Interviewer: What is the target?

Designer: It is a DUF2849 domain-containing protein from Alphaproteobacteria, and the sequence may cover just one domain. The binder is a 75-residue minibinder. All the structures and binding outcomes here are computed, not measured.

Interviewer: The target sequence is: MNDVTEDCSEYVVTANEVLSGDTVFRAADDEWVRGIDAAAVLKCEDTGFVALGEAQKDEHANIVMGAYLVEVSREGGAIRPVHIRERIRALGPTVRADLARAAQGFSTSEVVDQ

The starting binder is: QFFSKLTKEQIKVVKKNIKRRVKLYYDYYKENKKKSKFSEKEFSKAMKKIIKEADKEDSKEKLLKLMQDLDYLFQ

Folding the sequences together gives this model.
């Protein structure tokens, strides 16, 4: 059997919001959220590229910049990027720390005060 | 075509927010030095370069790259 179609990594779409520069993730309802645990998890790379294509419409509208796929795994039910660079990016500081991340159970105090 | 360009106002906001993210990332670096392979001098030098380049840049593509370079400094 072919490794390409049977090797199903999971992905999220991520980008930077143009006006804030904050890291954002694409949710299932075509919204952008600041908390990765609210992101739509895309099974297999093919599904990921379809979702990325839809996200690029918002990139063309200058809502976000640099949309791309990030491989993720589940750690105790939480969505976490596989690579440390993306993990730091997902949990790092934002200019709007009082908005979506706090509303979704994430806060900069988890990153800063620890 | 028209939608692929940043407005002058959006460019000003992006530049301002690159500088704000530099400050936030610098503060974050200081609290998380163990996780960085860069010395504080190297980090500060790279951040100054990003600010300097952002001040001169009006291209969406190049401003995005500067934003991404900032995220890379935590590797």
């Amino acid at each position: 059997m072919n490794d390409v179609t049977e090797d199903c990594s999971e992905y999220v779409v991520t980008a930077n919001e143009v006006l804030s520069g904050d890291t954002v993730f694409r949710a299932a309802d075509d919204e952008w959220v600041r908390g990765i645990d609210a992101a739509a998890v895309l099974k297999c790379e093919d599904t990921g590229f379809v979702a990325l294509g839809e996200a690029q419409k918002d990139e063309h509208a200058n809502i976000v910049m640099g949309a791309y796929l990030v491989e993720v795994s589940r750690e105790g039910g939480a969505i976490r990027p596989v690579h440390i660079r993306e993990r730091i990016r997902a949990l790092g500081p934002t200019v709007r720390a009082d908005l979506a991340r706090a509303a979704q159970g994430f806060s900069t105090s988890e990153v800063v005060d620890q | 075509q028209f939608f692929s360009k940043l407005t002058k106002e959006q460019i000003k906001v992006v530049k301002k927010n690159i500088k704000r993210r530099v400050k936030l990332y610098y503060d974050y670096y200081k609290e998380n030095k163990k996780k960085s392979k860069f010395s504080e001098k190297e980090f500060s030098k790279a951040m100054k370069k990003i600010i300097k380049e952002a001040d001169k840049e009006d291209s969406k593509e190049k401003l995005l790259k500067l934003m991404q370079d900032l995220d890379y400094l935590f590797q």

Which site are we discussing?

Designer: On the target, it takes in the strand and loop residues from Asn16 to Thr23, a region from Glu59 to Tyr68, and a helix and loop running from Ile84 to Val95. The starting binder has no reliably predicted pose, so its contacts are unknown.

Interviewer: The first candidate is Q10L, in the binder's first helix. Would it be expected to raise or lower binding?

Designer: Neither; binding likely stays about the same. Leu10 only grazes the target's Val18 and Asn62, perhaps too lightly to matter. The change is not kept.

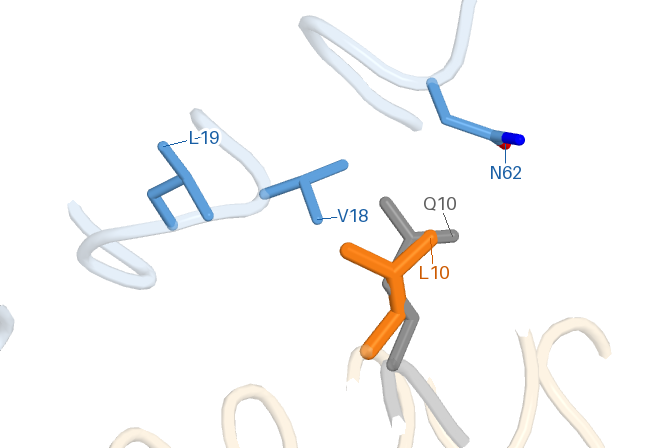
Q10L near the target's Val18, Leu19 and Asn62, with the old side chain gray, the new one orange and target residues blue. These views use one predicted model apiece and draw its polar contacts as dashes; the text follows the consensus of the predictions, so the two can differ.

Interviewer: Could E31D, which shortens an acidic side chain in that helix, boost affinity?

Designer: No, predicted binding stays level. The charge is unchanged and the pose remains uncertain, so Glu31 stays.

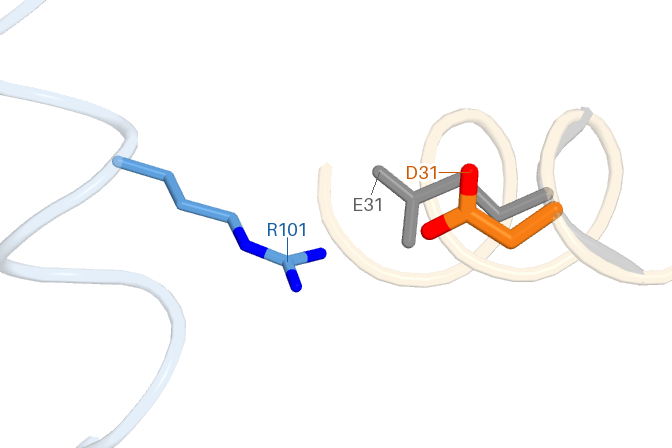
E31D with the target's Arg101.

Interviewer: Y25D trades a ring in the same helix for a small acid. Is the prediction up, down or flat?

Designer: Flat. Neither version settles on the target, so this says little about what position 25 needs. Tyr25 stays.

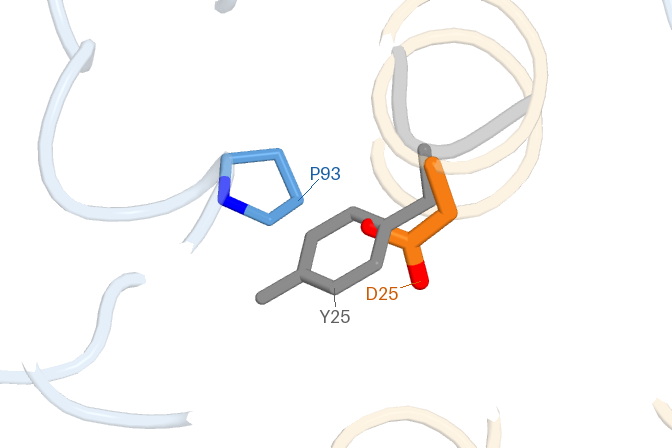
Y25D with the target's Pro93.

Interviewer: V14A+R21V trims two residues in the first helix. Is that candidate predicted to bind more tightly than the start?

Designer: No; modelled binding is weaker. Without a dependable pose, I cannot explain the loss or assign it to either change. Both are dropped.

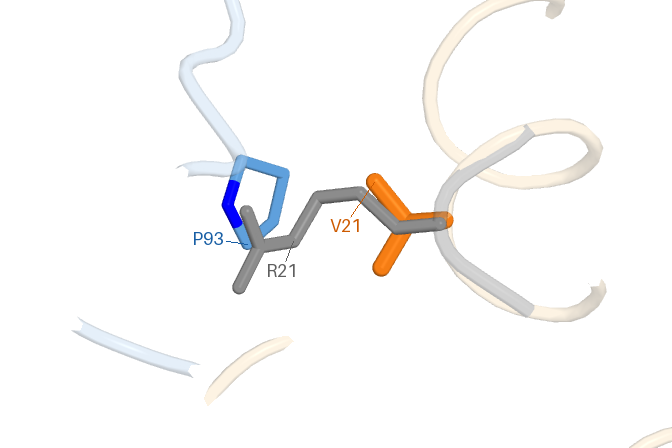
R21V with the target's Pro93.

Interviewer: L6K+L64Y replaces leucines in the binder's opening loop and third helix. Is the interaction likely to be reinforced?

Designer: No, likely undermined. Again there are no trustworthy contacts to say why, and the start remains the best design so far.

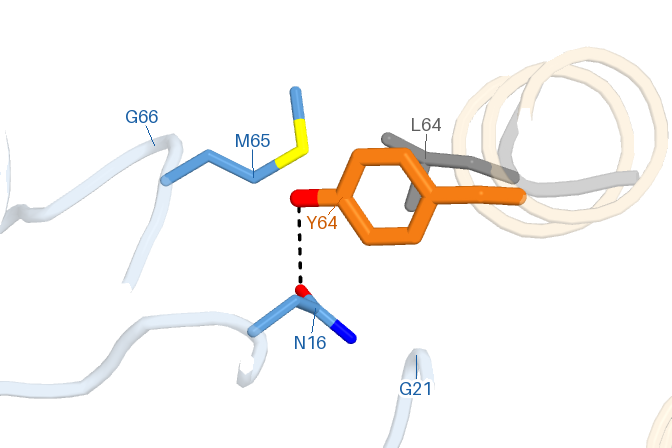
L64Y with the target's Asn16, Gly21, Met65 and Gly66.

Interviewer: L24F puts a ring in place of a first-helix leucine with no known partner. Should that raise or lower binding?

Designer: Raise it, most likely, and by a lot. The binder now has a credible pose, with Phe24 against the target's Pro93. Aromatic faces stack well on proline rings, which may be what anchors the helix. This becomes the best design so far, and the next candidates build on it.

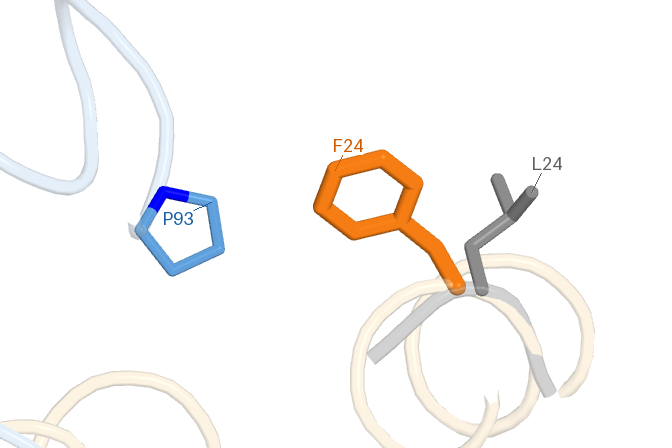
L24F with the target's Pro93.

Interviewer: In that design, the binder's Leu6 rests on the target's Val18 and Asn62. Could L6W boost affinity?

Designer: No, it likely reduces it sharply. Trp6 still touches Val18, but the pose shifts. The binder's Lys5 loses its backbone hydrogen bond to Asn62, and its Tyr25 and Tyr28 leave the target's Pro93. New contacts, including a salt bridge from the binder's Arg20 to the target's Asp22, apparently do not compensate. Tryptophan may be too bulky here, and Leu6 stays.

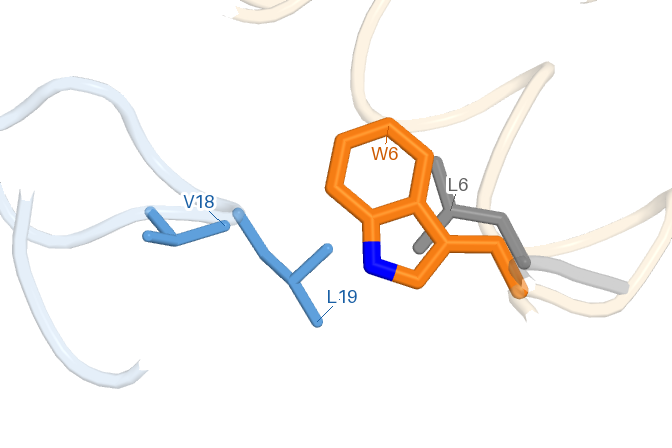
L6W with the target's Val18 and Leu19.

Interviewer: The binder's Gln10 now lies against the target's Val18. With Q10S, does predicted binding go up, down or flat?

Designer: Down, a long way, and the pose becomes uncertain again. Serine is probably too short to cover Val18, and it favors helices less than glutamine does. The longer leucine made little difference earlier, though that was in a binder with no settled pose. Gln10 stays.

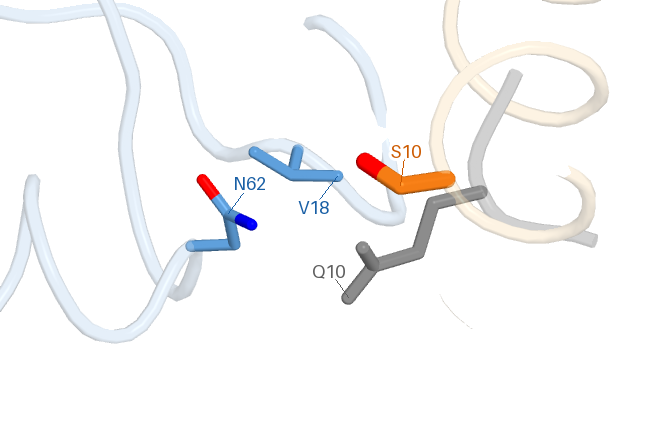
Q10S with the target's Val18 and Asn62.

Interviewer: A turn along the helix, the binder's Val14 contacts the target's Met65. Is V14P expected to bind more tightly?

Designer: No; predicted binding is far weaker, with no reliable pose. Proline lacks the backbone hydrogen that a helix needs, so it probably distorts this one as well as disturbing the Met65 contact. Val14 stays.

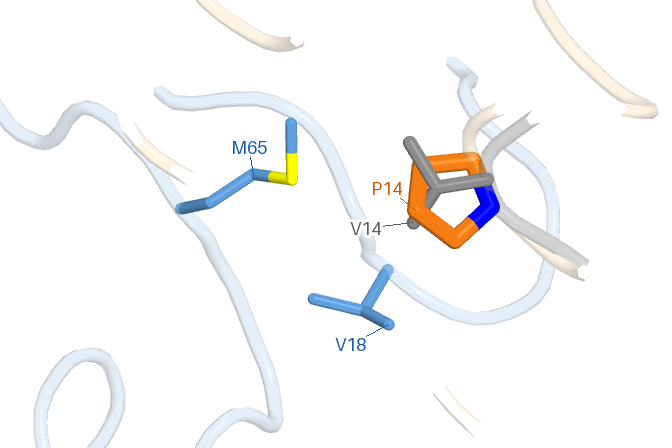
V14P with the target's Val18 and Met65.

Interviewer: The binder's Tyr28 sits on the target's Pro93 and Thr94. Is Y28K likely to reinforce the interaction?

Designer: No, it likely undermines it badly. Lys28 finds no lasting partner and the pose moves. Further back, the binder's Val14 loses the target's Met65, and its Asn17 loses a hydrogen bond to the backbone of Val18. A flexible, charged chain seems a poor substitute for a broad ring, so Tyr28 stays.

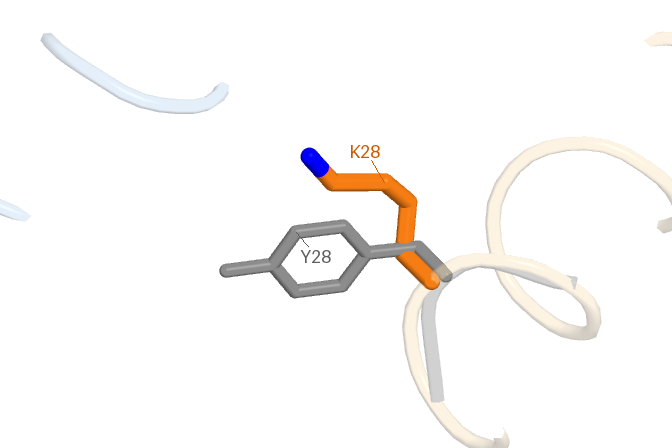
Y28K, with no target residue near enough to be drawn.

Interviewer: Next is K5Y+N17H. The binder's Lys5 bonds through its backbone to the target's Asn62. Its Asn17 hydrogen-bonds to the backbone of Val18, Leu19 and Ser20, and lies against Ser20 and Gly21. Would the pair be expected to raise or lower binding?

Designer: Lower it, most likely. Tyr5 keeps the backbone bond, but His17 loses the one to Val18. The pose shifts, taking the binder's Tyr25 and Tyr28 off the target's Pro93, although its Arg20 gains bonds to Ser20 and Asp22. Asparagine's compact amide may fit that loop better, but either change could be responsible. Neither is kept.

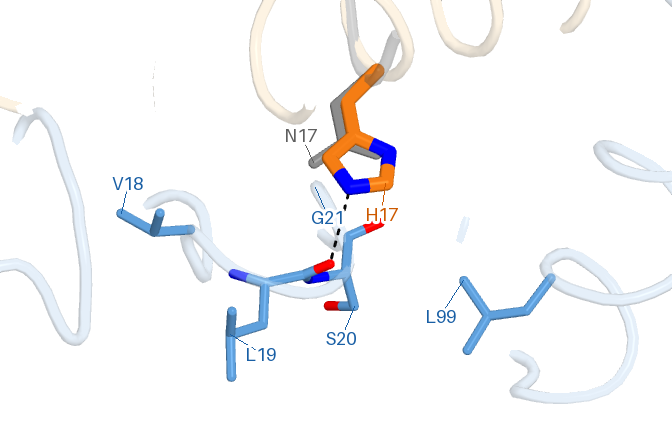
N17H with the target's Val18, Leu19, Ser20 and Gly21.

Interviewer: The binder's Val13 touches the target's Leu19, and its Leu64 lies on Met65 and Gly66. Could V13A+L64K boost affinity?

Designer: Yes, it likely does. Ala13 still reaches Leu19, while Lys64 keeps the old packing and adds a salt bridge to the target's Glu59. Lysine offers a greasy stem with a charged tip, and alanine favors a helix, so either could contribute. The pose also shifts: the binder's Leu6 meets Met65, its Arg20 bonds to the Ser20 backbone and its Arg21 to Asn16, while Tyr25 and Tyr28 leave Pro93. Both changes join L24F in the best design so far.

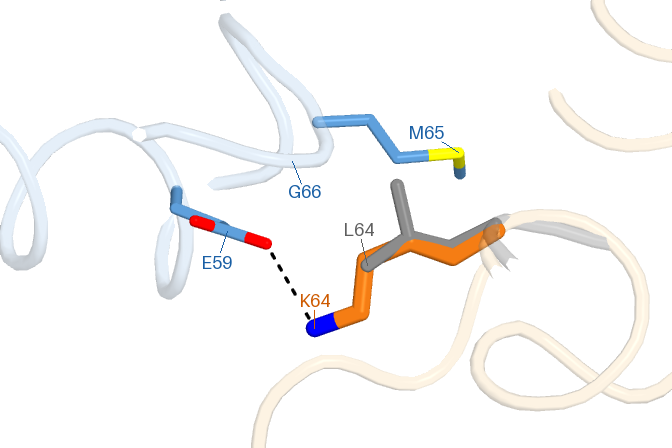
L64K with the target's Glu59, Met65 and Gly66.

Interviewer: The binder's Phe24 now covers the target's Ile88, Leu91, Gly92 and Pro93, and its Tyr28 touches Ile88 and Phe106. For F24L+Y28F, is the prediction up, down or flat?

Designer: Down, steeply. Leu24 only brushes Gly92, and Phe28 keeps Ile88 but not Phe106. The binder's Tyr72 also loses the target's Arg85, though its Phe3 and Met67 pick up contacts. Losing the ring at 24 is the natural suspect, given L24F, but the missing hydroxyl at 28 may matter too. Both changes are dropped.

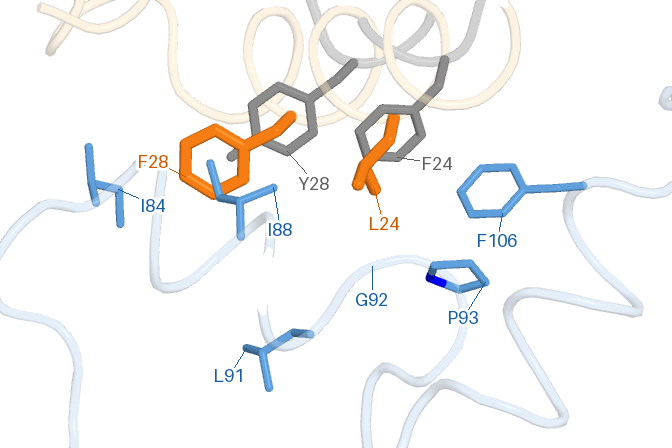
F24L+Y28F with the target's Ile88, Leu91, Gly92, Pro93 and Phe106.

Interviewer: F24L+Y25I replaces the same phenylalanine along with Tyr25, which rests on the target's Ile88. Is it predicted to bind more tightly than the best design so far?

Designer: No; modelled binding is much weaker. Leu24 keeps only Pro93, and Ile25 holds on to nothing consistently. As the pose shifts, the binder's Arg21 loses its hydrogen bonds to the target's Asn16, Gly21 and Thr23. The rings may position the helix for those bonds, though this pair cannot show each one's share. Both rings stay.

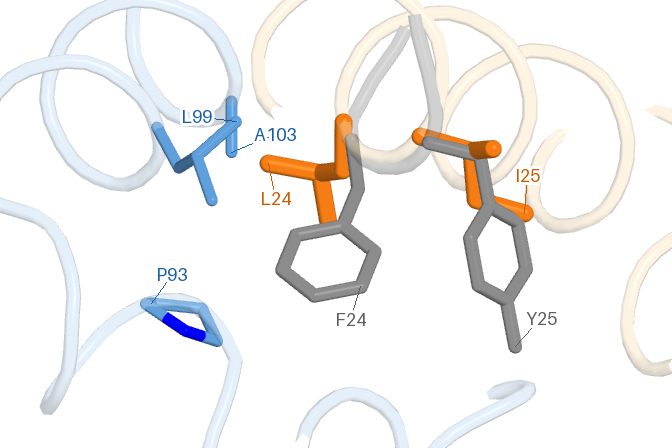
F24L+Y25I with the target's Pro93, Leu99 and Ala103.

Interviewer: The binder's Lys35, in a loop after the first helix, has no persistent target contact. Is K35A likely to reinforce the interaction?

Designer: Yes, it likely does. Ala35 just skims the target's Ile84 and Ile88. Elsewhere, the binder's Tyr28 gains Leu91 and its Met67 gains Asn16 and Met65, while Phe24 loses Ile88. Removing a charge beside a hydrophobic patch may help, but so light a touch does not fully explain the gain. K35A joins the best design so far.

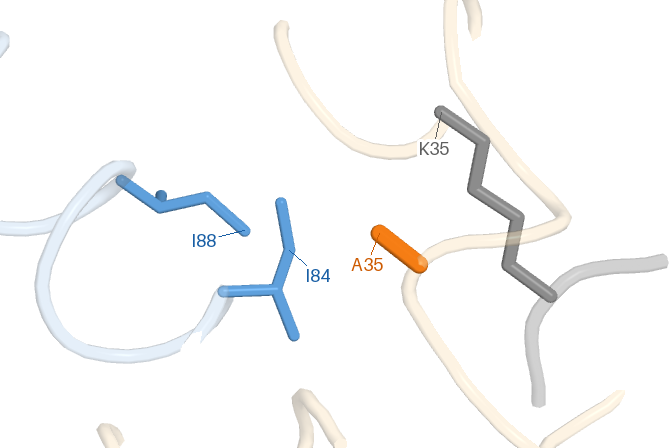
K35A with the target's Ile84 and Ile88.

Interviewer: In the opening loop, the binder's Ser4 makes glancing contact with the target's His60 and Asn62. Would S4E be expected to raise or lower binding?

Designer: Neither; it likely leaves binding about level. Glu4 hydrogen-bonds to Asn62 through its backbone, which needs no particular side chain, and the added charge brings no evident benefit. Ser4 stays.

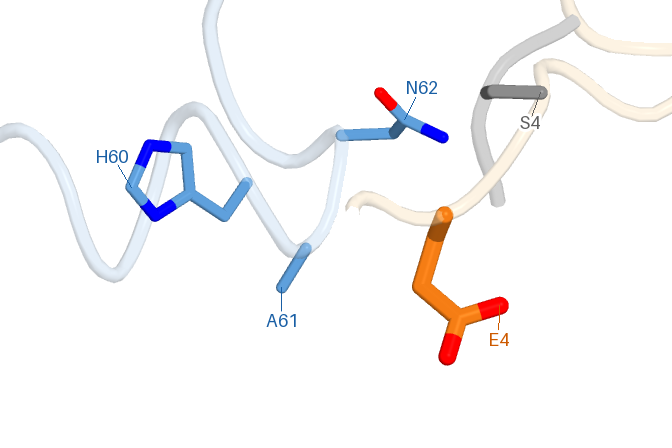
S4E with the target's His60, Ala61 and Asn62.

Interviewer: Which design comes out best overall?

Designer: The one carrying V13A+L24F+K35A+L64K. It is predicted to bind far better than the start, with a confidently modelled interface. Its sequence is: QFFSKLTKEQIKAVKKNIKRRVKFYYDYYKENKKASKFSEKEFSKAMKKIIKEADKEDSKEKLKKLMQDLDYLFQ

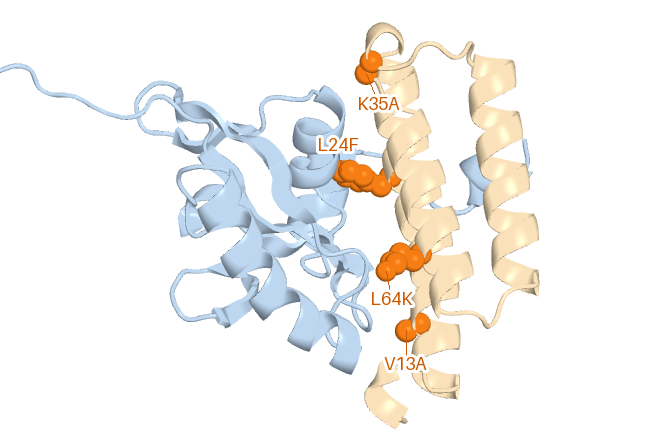
The final complex, with the target pale blue, the binder pale orange and the side chains that differ from the start as orange spheres.

Interviewer: So what does this target want from a binder?

Designer: The predictions favor an aromatic cluster on an unbroken first helix. The binder's Phe24, the clearest single gain, covers the target's Leu91, Gly92 and Pro93, with Tyr25 and Tyr28 beside it on Ile88. Toward the other end, they favor medium-sized side chains, Leu6, Gln10 and Val14, against the target's Asn62, Val18 and Met65, while alanine suffices at 13.

Between those patches the model places polar residues. The binder's Asn17 bonds to the target's backbone from Val18 to Ser20, Arg20 pairs with Asp22, and Arg21 bonds to Asn16 and Thr23. From the third helix, Lys64 pairs with the target's Glu59 and Asp71 with Arg89. None of these was tested alone, so their individual worth is less certain.

The predictions argue against tryptophan at 6, serine at 10, proline at 14, leucine at 24 and lysine at 28. At 35, near the target's Ile84 and Ile88, they favor a small, uncharged alanine over lysine.